Researcher: A tyrosine flanked by phenylalanines marks the sheet face of our target, an Lrp/AsnC family transcriptional regulator from the TACK group.

Target sequence: MPVSAYVFIRTSPGKARDVAKAVSGIEGVKSAHAVTGRFDVIAFVEVPDMAALGDLVLSKIHGVEGVSSSETSIAV

Starting minibinder, 85 residues: SNMEKEALEGIEQLKKLDPKLGEKLQRFFDNPPEEDEEEKYLGIGPVIEMQVRLEEAGFSKERVKRMMKALAKVIFGVDLEIVDN

Predicted structure:
Amino acid sequence: MPVSAYVFIRTSPGKARDVAKAVSGIEGVKSAHAVTGRFDVIAFVEVPDMAALGDLVLSKIHGVEGVSSSETSIAV
Amino acid sequence: SNMEKEALEGIEQLKKLDPKLGEKLQRFFDNPPEEDEEEKYLGIGPVIEMQVRLEEAGFSKERVKRMMKALAKVIFGVDLEIVDN
């Protein structure tokens, strides 16, 4: 089975909508939305394995302008 | 309320497609986190996952959007801004 995860993202001020839109366009990201609270964007991702998850988060999601930090939780 | 009914409908439809995920959201609906910020955010992930499952099953994006917003607001007090693709 592929790996599913939630990625919780903090953005620069005022960037949540732009980041959510950009992140939702990344391969492996199934959905991403802006939220209120201690995170600004939450994404649901599906990837083939844990190595792909690391690459998606560290290379692609963090490559989006305005992403400050993220936390990843494996969906069970 | 109308939001509570919409939230429960989303859970019922999800249970038919993904019983484990549906029961997870049902437990949050039955026992909403009131003061625990960490518990709130743990519940939003499953709401976003629900979108994927319902849209894959053929539910309209608009119907799913209403269910997601209702669940996030009713259970967790969180405003979701849904990104349409």

How do they meet?

Modeller: Every structure and binding outcome here comes from computed models of the complex, with nothing measured. The binder's third helix crosses target Y6, F8, H33, I42 and F44, while its tail pairs backbone to backbone with target A34 and T36. Each mutant is compared with the incumbent, the best design so far.

Researcher: What does E49W+L80Y do to the binder?

Modeller: E49, on the third helix, hydrogen-bonds to target Y6 and rests against Y6 and F44; tail residue L80 touches target V35. The mutant ranks far lower. It has no reliable placement, perhaps because the rings are too bulky, and either mutation could be responsible.

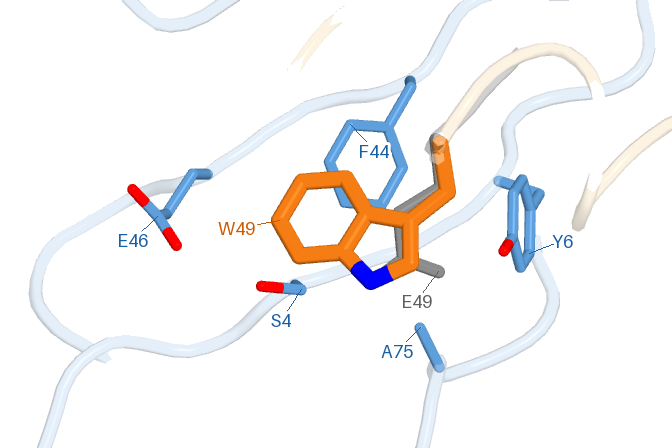
E49W near target Y6, F44 and E46, with the old side chain gray, the new one orange and target residues blue. Throughout, dashed lines are the polar contacts of just the one model drawn; the text follows the consensus of the predictions, so the two can differ.

Researcher: And I44F+E49L?

Modeller: Binder I44 sits against target I42, about a turn from E49 and its bond to Y6. Predicted binding is greatly reduced, and the docking is uncertain. Leucine cannot supply that bond, and phenylalanine may crowd the sheet.

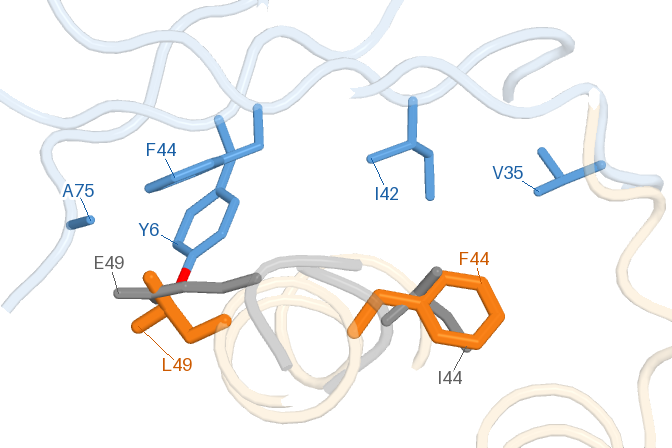
I44F+E49L beside target Y6, I42 and F44.

Researcher: What about E49I alone?

Modeller: That isolates the glutamate facing target Y6 and F44. It ranks far lower, with no dependable complex. A branched hydrocarbon apparently cannot replace a flexible side chain whose tip accepts a hydrogen bond.

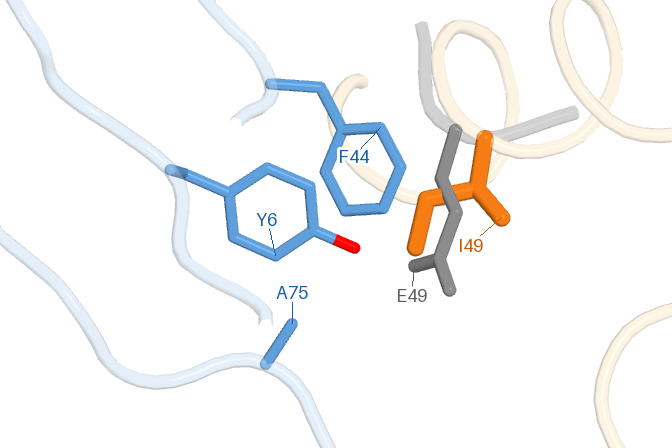
E49I with target Y6, F44 and A75.

Researcher: How does L21K+Q51E fare?

Modeller: L21, on the second helix, grazes target Y6; Q51, on the third, hydrogen-bonds to target S31 and H33. Predicted binding is improved, making this the incumbent. K21 bonds to the backbone of target V76, E51 keeps both bonds, and binder M68 and V78 gain contact with target H33 and V35. Lysine may suit the target's chain end, or glutamate may accept hydrogen bonds better; their shares are unresolved.

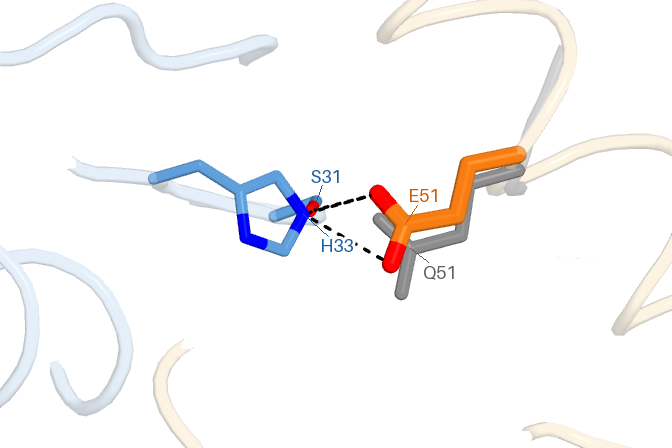
Q51E facing target S31 and H33.

Researcher: What happens with G45A?

Modeller: G45, on the third helix, only brushes target Y6. The mutant ranks lower. Alanine meets target Y6 and F8, but the new M68 and V78 contacts disappear, as does binder D79's backbone pairing with target T36. Even a methyl group may wedge the helix away.

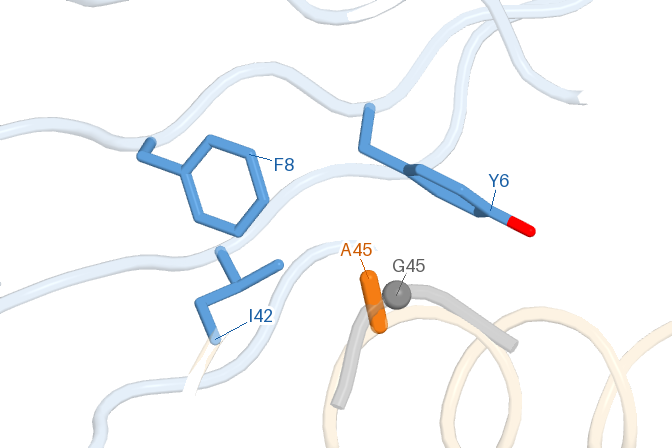
G45A among target Y6, F8 and I42.

Researcher: And E49N+I82F?

Modeller: E49 bonds to target Y6, and tail residue I82 leans on target H33. This ranks far lower and yields no trustworthy pose. Asparagine is polar but possibly too short, though the larger ring at 82 could also interfere.

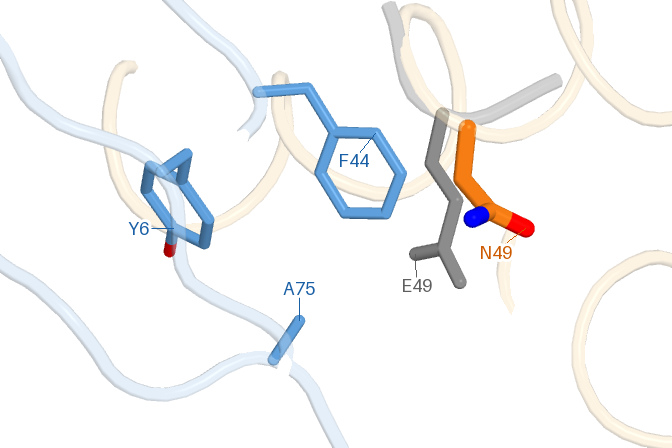
E49N near target Y6 and F44.

Researcher: What of E49L+N85Q?

Modeller: Besides E49's bond to target Y6, this involves terminal N85's bond to target S24. Predicted binding is sharply reduced. Leucine still touches Y6 and F44 without the bond, Q85 only skims the target, and binder D79 loses its bonds to T36. Packing alone seems insufficient at 49.

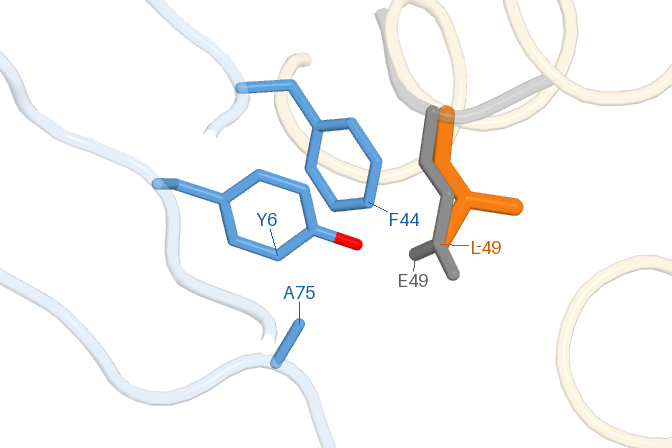
E49L alongside target Y6, F44 and A75.

Researcher: How about Y41W+G45L?

Modeller: Y41, on the third helix, nestles among target F8, R38, F39 and I42 and bonds to R38's backbone; G45 lies just by Y6. The pair ranks far lower, without a credible docking. Given the alanine result, leucine probably lacks room, leaving tryptophan's effect unknown.

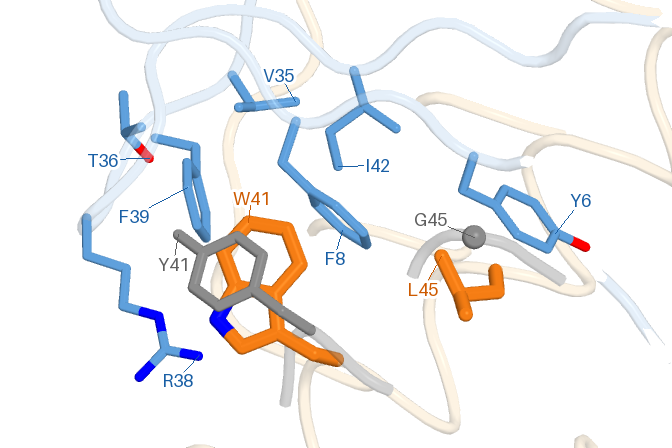
Y41W+G45L with target Y6, F8, R38 and F39.

Researcher: What does V78Q do?

Modeller: V78, in the tail, touches target V35. This mutant ranks higher and becomes the incumbent. Glutamine keeps that contact, and binder L42 now reaches target F8 and F39. A close approach between the negative charges of binder E56 and target E46 disappears, as do the hydrogen bonds from K21 and Y41. The benefit may come indirectly, from a resettled interface.

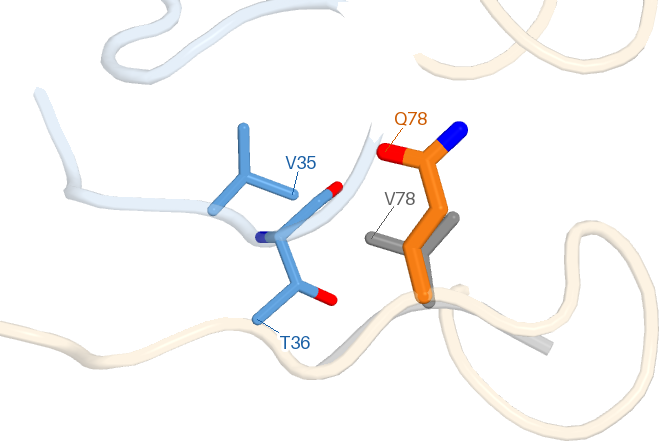
V78Q beside target V35 and T36.

Researcher: And I44E+P46K?

Modeller: These third-helix residues rest on target I42 and Y6, respectively. Predicted binding is greatly reduced. No placement is convincing, plausibly because burying charges against this largely nonpolar patch is costly.

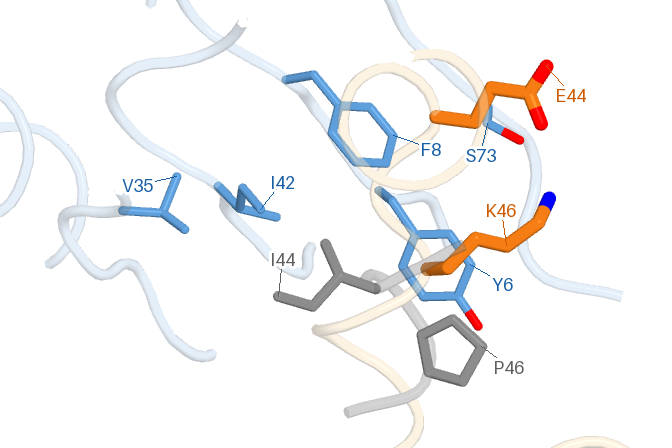
I44E+P46K overlaid on the incumbent's pose, near target Y6, F8 and I42.

Researcher: What comes of L42E+G45P?

Modeller: L42 lies against target F8 and F39, while G45 scarcely reaches Y6 and F8. The mutant ranks far lower. E42 finds no lasting partner; P45 contacts both Y6 and F8, with a backbone hydrogen bond to Y6, but binder P46 loses Y6 and D79 loses its pairing with T36. Proline may distort the helix, and glutamate is a poor match for phenylalanines.

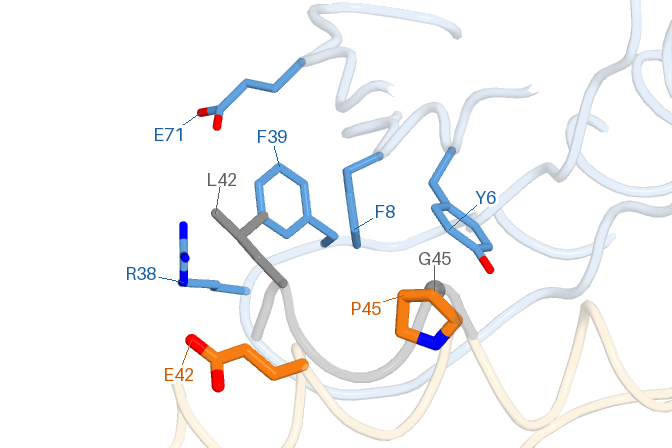
L42E+G45P near target Y6, F8 and F39.

Researcher: How does L42V+M68E compare?

Modeller: L42 touches those same phenylalanines, and M68, on the fourth helix, now just grazes target H33. Predicted binding is reduced. Valine makes no stable contact, E68 remains marginal, and the binder shifts, losing D79's bonds to target T36. Valine's shorter reach or the added charge could be the cause.

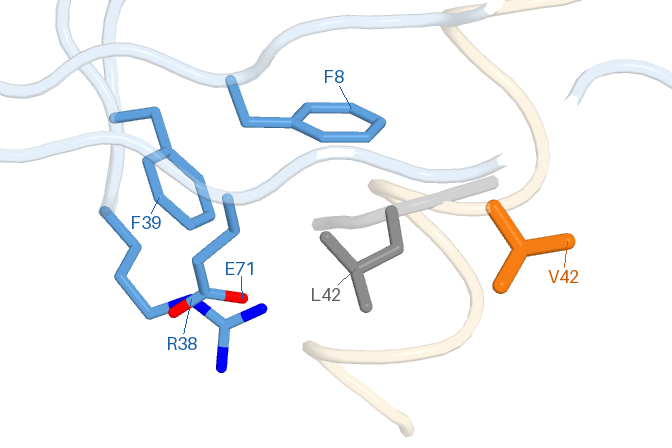
L42V with target F8, R38 and F39.

Researcher: And Y41F+I82Q?

Modeller: In this incumbent, Y41 contacts target R38 and F39, and I82 contacts H33. The mutant ranks lower. F41 actually touches more, adding target F8, V35 and G37, and Q82 hydrogen-bonds to H33. However, binder L42 loses both phenylalanines and E51 no longer leans on H33, which may outweigh those gains.

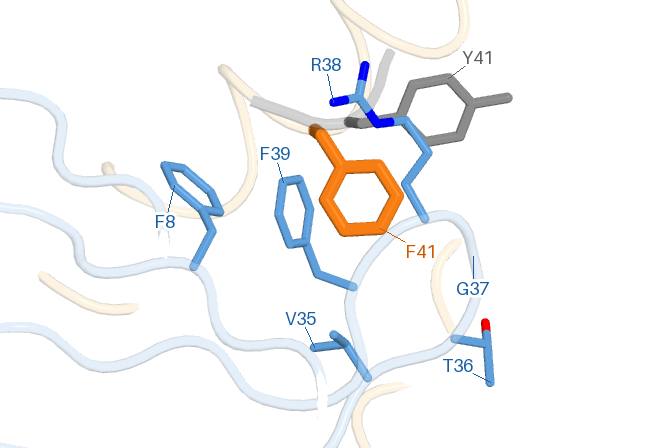
Y41F among target F8, V35, R38 and F39.

Researcher: What about E49H+E81D?

Modeller: E49 bonds to target Y6; tail residue E81 forms a salt bridge with target R17 and pairs with A34's backbone. Predicted binding is greatly reduced. Both replacements keep those interactions, so the local contacts do not explain it. Weaker packing elsewhere, on target F39 and F44, may contribute.

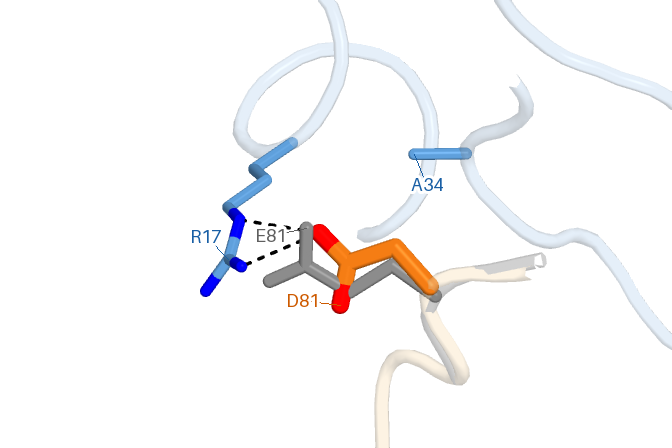
E81D beside target R17 and A34.

Researcher: How does E38K+Q78E turn out?

Modeller: Binder E38, on the third helix, forms a salt bridge with target R38, and Q78 touches target V35. The mutant ranks higher and takes over as incumbent. Neither new residue holds a steady contact. The binder shifts, restoring K21's bond to target V76, E37's contact with R38 and Y41's with F8, while L42 leaves the phenylalanines. That rearrangement may explain the gain, which cannot be assigned to either mutation.

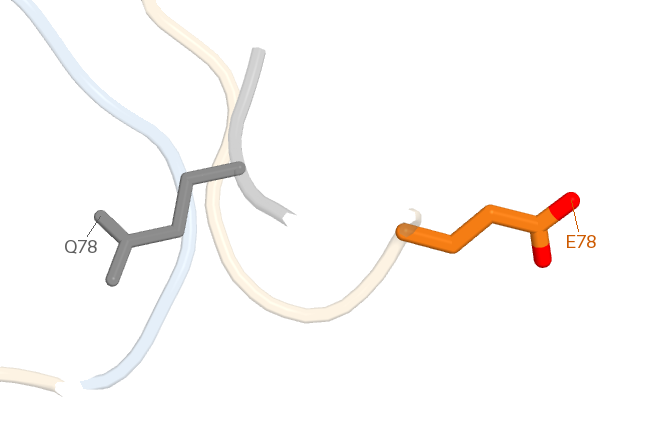
Q78E with the earlier binder overlaid on the new pose, and no target residue near enough to draw.

Researcher: And E51H+D84N?

Modeller: E51 hydrogen-bonds to target S31 and H33; tail residue D84 bonds to H33 and the backbone of A34. This ranks far lower, with no reliable pose. Removing both carboxylates around H33 probably disrupts its polar network.

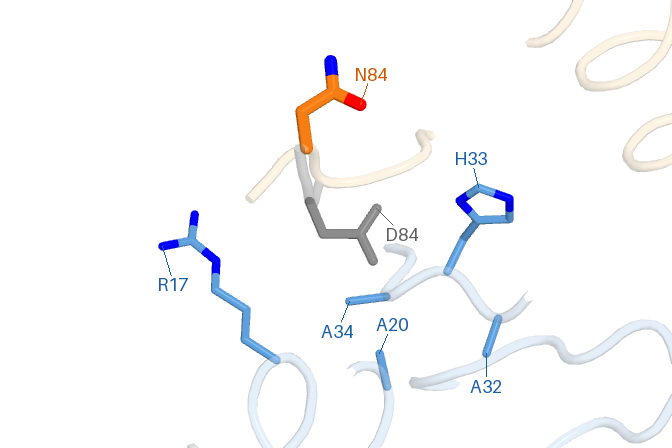
D84N near target R17, H33 and A34.

Researcher: Which design is best overall?

Modeller: The one carrying L21K+E38K+Q51E+V78E, which ranks far higher than the start and has a confidently predicted interface.

Final sequence: SNMEKEALEGIEQLKKLDPKKGEKLQRFFDNPPEEDEKEKYLGIGPVIEMEVRLEEAGFSKERVKRMMKALAKVIFGEDLEIVDN

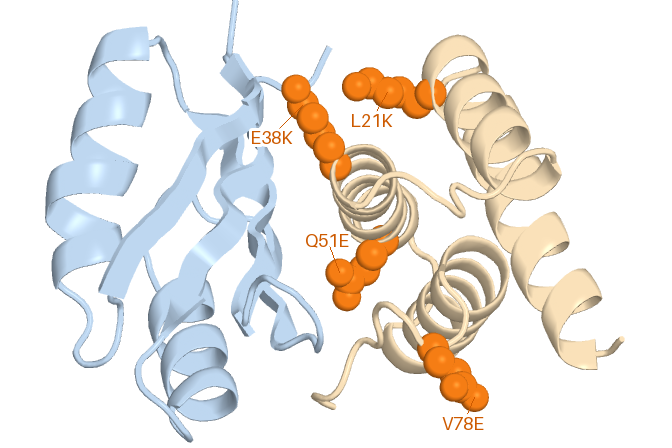
The final complex, with the target pale blue, the binder pale orange and side chains that differ from the start as orange spheres.

Researcher: So what does this target want from a binder?

Modeller: The predictions favor a helix lying close against the sheet. Binder Y41 supplies an aromatic ring by target F8, R38 and F39, while nonpolar I44, P46, I48 and V52 cover target I42, Y6, H33 and F44. Glycine is preferred at 45, and glutamate at 49, bonding to Y6. Every mutant replacing that glutamate ranks far lower, although only isoleucine appears alone.

They also favor hydrogen-bond acceptors around target H33, here E51 and D84, and a tail that pairs with the backbone of target T36 and A34, finally through E81 and V83. Position 78 can be polar, and lysine at 21 can reach the target's chain end. The modelled outcomes argue against added bulk at 45, purely hydrophobic replacements at 49 and, less certainly, charges at 44 and 46. A new local contact may be a poor trade if it dislodges the rest of the interface.